# Reading substitutions in a minibinder against an SNF2 family helicase

A tryptophan sits in a strand of the target, offering a binder both a broad side chain and backbone groups to pair with. The target is a superfamily II DNA/RNA helicase of the SNF2 family from Pseudomonadales, possibly a single domain of it.

Target sequence: MTVSAAESSSRNLLLRMKEGGFDFARIHAIDFYVVFPAQAPAQRAAQLFRGESLNTQVYLRANGSWYLQVSKVMHASHAEIDDFEHSLEALVLPFGGIADGWGVTQEPGTSCAESPGRF

Starting 73-residue binder: PSEREREDIRLMEELIEAVRSGRVSVEEAEEFLKRNPEVARAYFANRPDPFGRYQMPKGPGPAMEYIERVAAQ

Modelled complex:
């Protein structure tokens, strides 16, 4: 079986999210990160991500690297995350952007879905 | 997780402790993770999340933000 290390890690993470009570039936703000060689290209690339489900933030890390965070309200499914990350990569490449991963914070209200999923 | 993933998790744990103790600088840790992106990826894919955050790093940035946060404690 030739599953890539990246696919294995993604499956493990989603499994841990499920085990931790993450509510996959809800939409969540998923943060996608891009590193840029300078502030100006990060700001220009940010203009590409306009929409009611999208939010952008350009910031400087302590090490001097410029980042764009694109937050998209979406379901945390493997297919949806993968699709958006690939689109993000293509859109930021002309500006020198390199995708640096994604993350999501579990919302406090997730526990209200207890009991119905018990086996 | 696989044997390789368990090794990568252990390496990440050692890296975090080395930064916290001052044996390794944040710059050195970032260079290591840049050269070995699978290490952070394995760690965050398989680790309990003490901050309620789930992440899938591709490069060193998100992992370094985590290291800097926990090393400040």
């Amino acid at each position: 079986m030739t599953v890539s290390a990246a696919e294995s890690s993604s499956r493990n993470l989603l499994l841990r999210m499920k085990e931790g009570g993450f509510d996959f039936a809800r939409i969540h703000a998923i943060d996608f990160y891009v590193v840029f060689p300078a502030q100006a290209p990060a700001q220009r690339a940010a203009q590409l991500f306009r929409g009611e489900s999208l939010n952008t933030q350009v910031y400087l890390r302590a090490n001097g690297s410029w980042y764009l965070q694109v937050s998209k309200v979406m379901h945390a499914s493997h297919a949806e995350i993968d699709d958006f990350e690939h689109s993000l990569e293509a859109l930021v490449l002309p500006f020198g952007g390199i995708a640096d991963g994604w993350g999501v914070t579990q919302e406090p209200g997730t526990s209200c879905a207890e009991s119905p999923g018990r086996f | 997780p696989s044997e390789r993933e368990r090794e990568d998790i252990r390496l990440m744990e050692e890296l975090i402790e080395a930064v916290r103790s001052g044996r390794v600088s944040v710059e050195e840790a970032e260079e290591f993770l840049k050269r070995n992106p699978e290490v952070a990826r394995a760690y965050f894919a398989n680790r309990p999340d003490p901050f309620g955050r789930y992440q899938m790093p591709k490069g060193p940035g998100p992992a370094m933000e985590y290291i800097e946060r926990v090393a400040a404690q």

All structures and binding changes here are computed predictions, not laboratory observations. Each mutant alters the parent sequence, meaning the best binder so far.

## Mutant 1

Q: Binder Arg41 grazes target Ala6 and Ser9, while binder Gly61 and Pro62, in helix 4, meet target Asp100. What follows from arginine 41 to leucine, glycine 61 to glutamate and proline 62 to arginine?

A: Predicted affinity is much lower. Glu61 gains a salt bridge to target Arg61 while binder Glu30 loses its own. Crowding near target Asp100 may contribute, but no substitution is isolated.

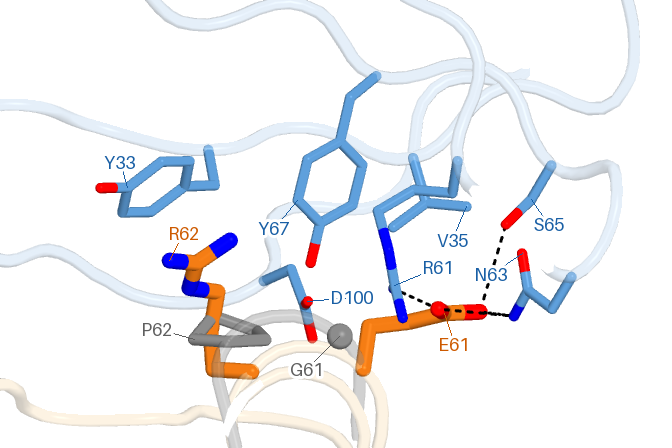
Glycine 61 to glutamate and proline 62 to arginine (old gray, new orange), with target Tyr33, Arg61 and Asp100 (blue). The close-ups each come from a single predicted structure, whose polar contacts are dashed; the text follows the consensus of the predictions, so the two can differ.

## Mutant 2

Q: Binder Glu65, in helix 4, hydrogen-bonds to target Tyr59 and rests against target Arg61. What does glutamate 65 to arginine do?

A: It brings a large predicted loss, with no reliable binding geometry. Repulsion between the arginines is plausible.

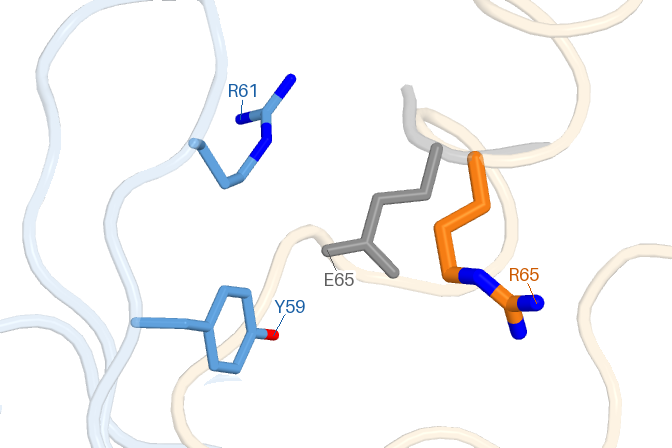
Glutamate 65 to arginine, overlaid on the parent's pose, with target Tyr59 and Arg61.

## Mutant 3

Q: Binder loop residues Lys58 and Gly59 hydrogen-bond to target Asp100, Lys58 pairs with target Glu89, and binder Met64 brushes target Arg61. How do lysine 58 to arginine, glycine 59 to serine and methionine 64 to glutamine fare?

A: The mutant is predicted to bind far more weakly, and its placement is uncertain. The loop may fit poorly, though any of the three could be responsible.

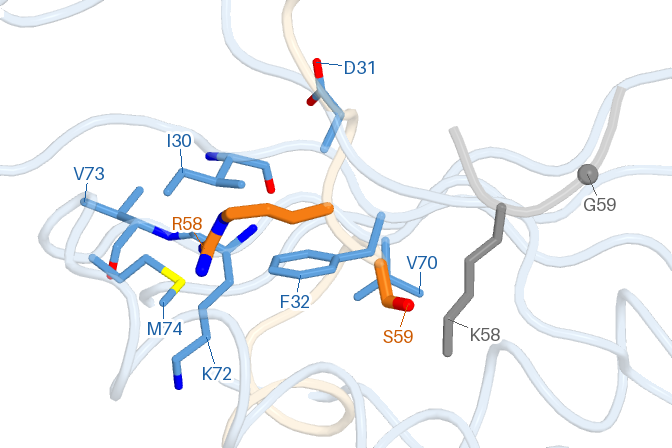
Lysine 58 to arginine and glycine 59 to serine, overlaid on the parent's pose, with target Asp31 and Lys72.

## Mutant 4

Q: Binder Gly52, just before the strand, pairs backbones with target Gln106. What about glycine 52 to alanine?

A: Predicted affinity falls sharply, and no dependable arrangement emerges. This loop may need a backbone shape that suits glycine.

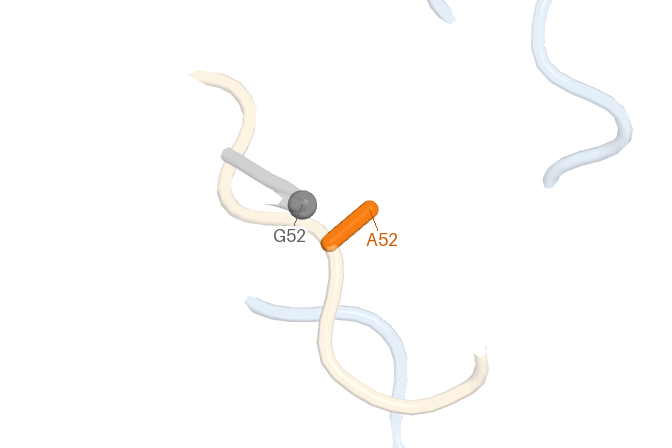
Glycine 52 to alanine, with no target residue close enough to draw.

## Mutant 5

Q: Binder Glu5 hydrogen-bonds to target Ser8 and Asn12, binder Tyr54 covers target Leu13, Arg16, Met17 and Phe22, and binder Pro60 skims target Asp100. What comes of glutamate 5 to arginine, tyrosine 54 to serine and proline 60 to alanine?

A: Predicted affinity is about unchanged, so the parent sequence stays. Arg5 has no stable partner, while Ser54 retains target Leu13, Met17 and backbone pairing with Val104. New hydrogen bonds from binder Ala45 and Asn46 may compensate.

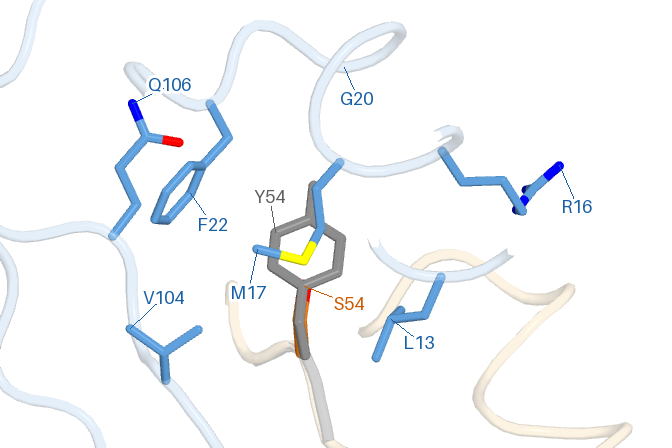
Tyrosine 54 to serine, with target Leu13, Met17 and Phe22.

## Mutant 6

Q: Binder Arg53, Lys58 and Glu68 form salt bridges with target Asp31, Glu89 and Arg61, respectively. What happens with arginine 53 to glutamine, lysine 58 to asparagine and glutamate 68 to tyrosine?

A: A large predicted loss follows, leaving the binder's position unresolved. Removing these complementary charges together is a likely cause.

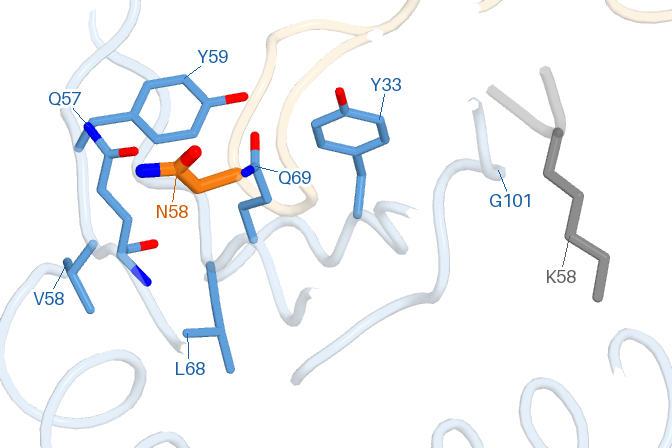
Lysine 58 to asparagine, overlaid on the parent's pose, with target Tyr33 and Tyr59.

## Mutant 7

Q: Binder Met64, in helix 4, only brushes target Arg61. How does methionine 64 to glutamate fare?

A: It is predicted to bind much more weakly, without a trustworthy placement. Methionine's slight contact does not explain this.

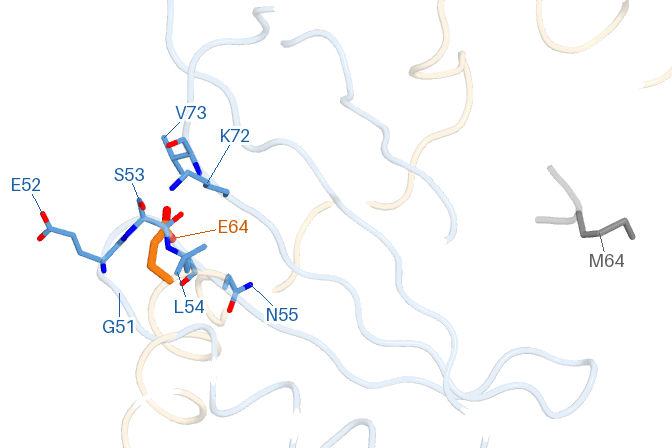
Methionine 64 to glutamate, overlaid on the parent's pose, with target Glu52 and Lys72.

## Mutant 8

Q: Binder Pro62 lies against target Tyr33 and Asp100. What does proline 62 to valine do?

A: Predicted affinity is higher, and this becomes the parent sequence. Val62 keeps the Tyr33 contact and hydrogen-bonds through its backbone to Asp100, although binder Gly59 loses its bond there. Valine's backbone NH, which proline lacks, probably suits the aspartate.

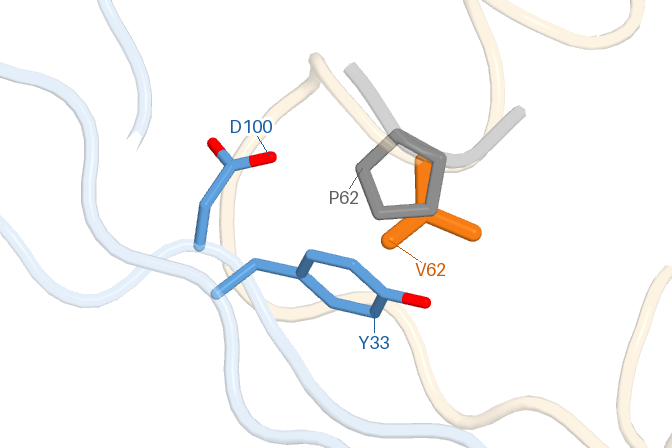
Proline 62 to valine, with target Tyr33 and Asp100.

## Mutant 9

Q: Binder Met12, in helix 1, makes no lasting target contact. What about methionine 12 to phenylalanine?

A: The mutant is predicted to bind more tightly and is carried forward. Phe12 also lacks a steady partner, so contacts offer no explanation.

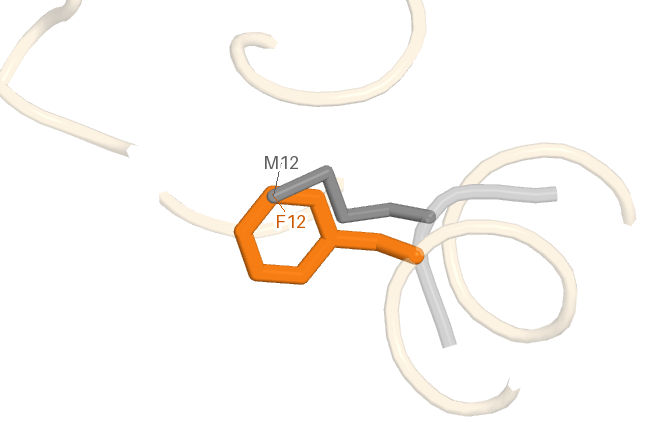
Methionine 12 to phenylalanine, with no target residue within drawing range.

## Mutant 10

Q: Binder Ala45, in helix 3, touches target Ser9, and its backbone bonds to target Arg16. What follows from alanine 45 to phenylalanine?

A: The predicted loss is large. The ring reaches target Leu13, but the backbone bond disappears and binder Tyr54 loses target Gln106. Added bulk probably displaces neighboring contacts.

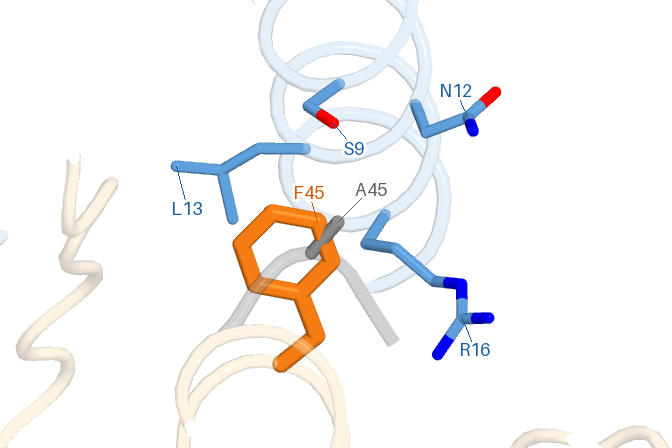
Alanine 45 to phenylalanine, with target Ser9, Leu13 and Arg16.

## Mutant 11

Q: Binder Met56, in the strand, nestles against target Ser9, Leu13 and Trp102, pairing backbones with the tryptophan. How does methionine 56 to leucine compare?

A: Predicted affinity holds about level, and methionine stays. Leucine preserves those contacts and adds target Ser10, suggesting that either hydrophobic side chain fits.

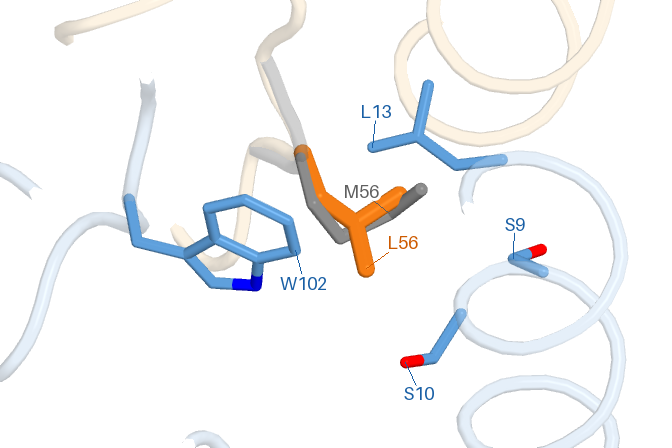
Methionine 56 to leucine, with target Ser10, Leu13 and Trp102.

## Mutant 12

Q: In the current parent sequence, Gly59 pairs backbones with target Asp100. What does glycine 59 to tryptophan do?

A: Predicted affinity drops steeply. Trp59 touches target Val35, Ile98 and Asp100, but binder Lys58 loses its contact with target Ala99 and backbone pairing with Asp100. The ring seems to distort the loop.

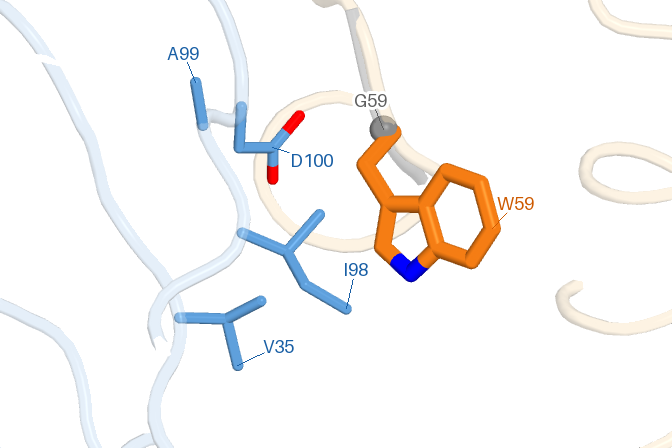
Glycine 59 to tryptophan, with target Val35, Ile98 and Asp100.

## Mutant 13

Q: Binder Val62 now touches target Tyr33 and Gly101 and bonds to Asp100. What happens with valine 62 to proline?

A: This reversal is predicted to bind far more weakly. Proline touches Asp100 but cannot donate the hydrogen bond, supporting the explanation for mutant 8.

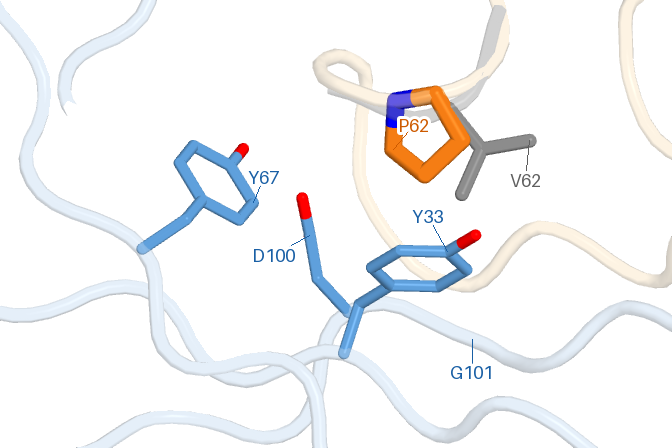
Valine 62 to proline, with target Tyr33, Asp100 and Gly101.

## Mutant 14

Q: Binder Tyr54, in the strand, contacts target Leu13, Met17 and Phe22 and hydrogen-bonds to Val104 and Gln106. What about tyrosine 54 to threonine?

A: Predicted affinity is lower. Threonine keeps the backbone pairing but loses Phe22 and Gln106. The ring's reach probably helps, though serine is tolerated in mutant 5, with other substitutions and an earlier parent.

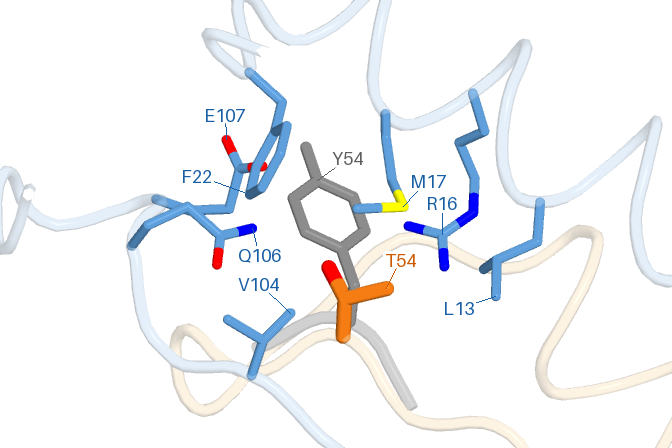
Tyrosine 54 to threonine, with target Phe22, Val104 and Gln106.

## Mutant 15

Q: Binder Gly59 meets target Asp100 backbone to backbone. How does glycine 59 to alanine fare?

A: A large predicted loss results. Ala59 presses against Asp100, and binder Lys58 loses the same contacts as in mutant 12. Even a methyl group appears too much here.

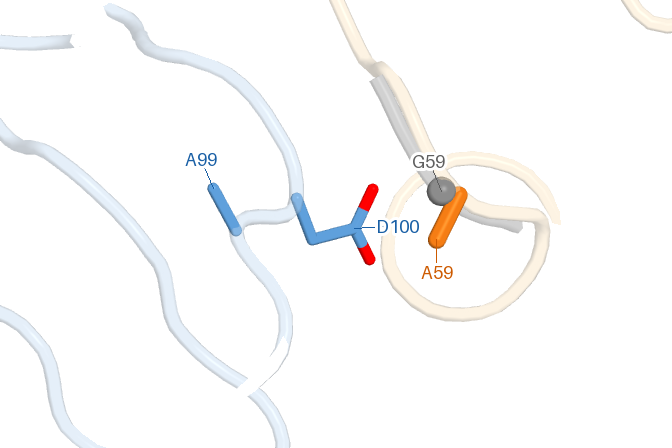
Glycine 59 to alanine, with target Ala99 and Asp100.

## Mutant 16

Q: Binder Glu3 and Ser21, in helix 1, lack stable target contacts, while Asn46, in helix 3, grazes target Asn12 and Arg16. What comes of glutamate 3 to alanine, serine 21 to glutamate and asparagine 46 to phenylalanine?

A: There is a predicted gain, and all three join the parent sequence. Only Phe46 engages the target, lying against its Asn12. That packing may help, but its contribution is not isolated.

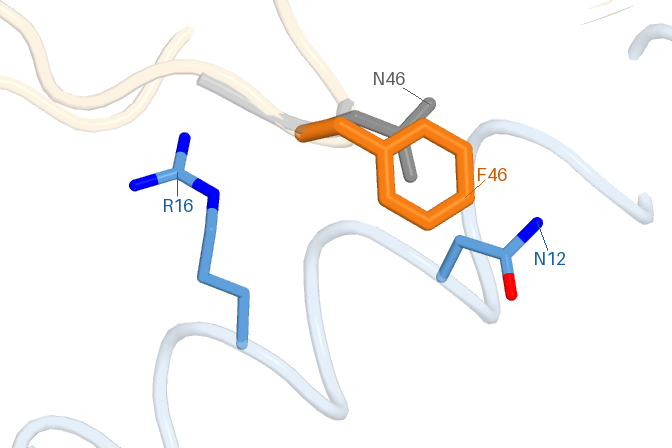
Asparagine 46 to phenylalanine, with target Asn12 and Arg16.

## Mutant 17

Q: Binder Glu68, in helix 4, forms a salt bridge with target Arg61. What does glutamate 68 to aspartate do?

A: Predicted affinity is much the same, and glutamate stays. The bridge survives, suggesting that charge matters more than length.

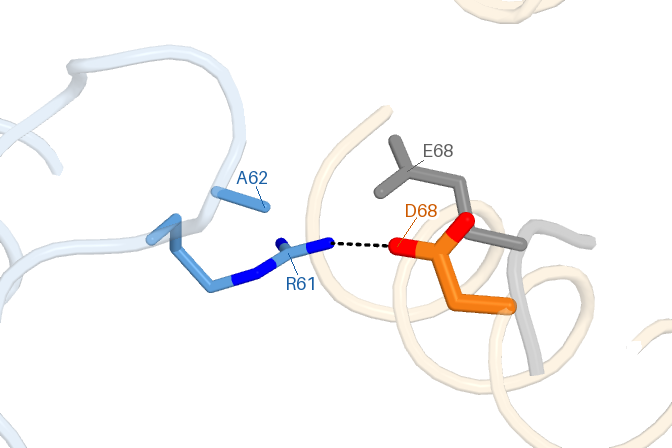
Glutamate 68 to aspartate, with target Arg61 and Ala62.

## Mutant 18

Q: Binder Glu30 (helix 2) and Glu68 form salt bridges with target Arg61, which binder Met64 brushes. What follows from glutamate 30 to aspartate, methionine 64 to tyrosine and glutamate 68 to tyrosine?

A: The mutant is predicted to bind more weakly. Both tyrosines touch target Ala62, but both bridges vanish, and the new packing apparently cannot replace them.

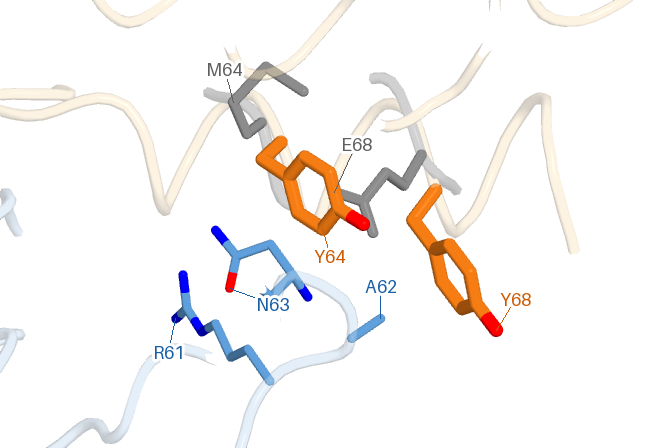
Methionine 64 to tyrosine and glutamate 68 to tyrosine, with target Arg61, Ala62 and Asn63.

## What this target wants

The best design is mutant 16, predicted to bind far more tightly than the starting binder. It carries Ala3, Phe12, Glu21, Phe46 and Val62.

Final sequence: PSAREREDIRLFEELIEAVREGRVSVEEAEEFLKRNPEVARAYFAFRPDPFGRYQMPKGPGVAMEYIERVAAQ

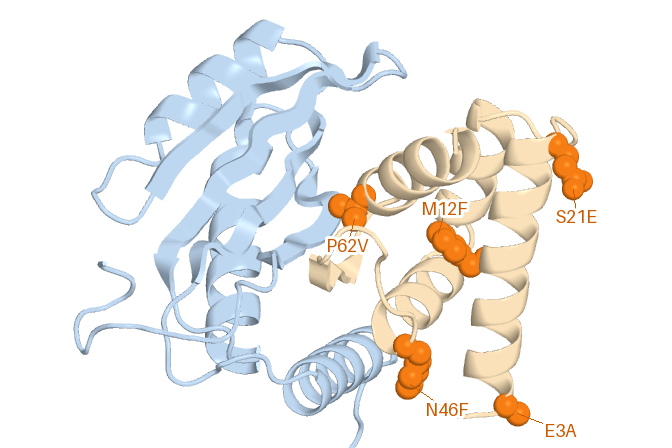
The final complex, with the target pale blue, the binder pale orange and changed side chains as orange spheres.

The predictions favor a binder whose residues 52 to 59 pair backbones with target Gln106, Val104, Trp102 and Asp100. Along that stretch they favor glycines at 52 and 59, tyrosine over threonine at 54, and methionine or leucine at 56. Valine at binder position 62 offers target Asp100 a backbone NH. Binder Phe12 helps for unclear reasons, and Phe46 may help.

They also favor complementary charges: binder Arg53 and Lys58 facing target Asp31 and Glu89, and binder Glu30, Glu65 and an acid at 68 around target Arg61. They disfavor stripping those charges, as well as a bulky ring at binder position 45, proline at 62 and glutamate at 64.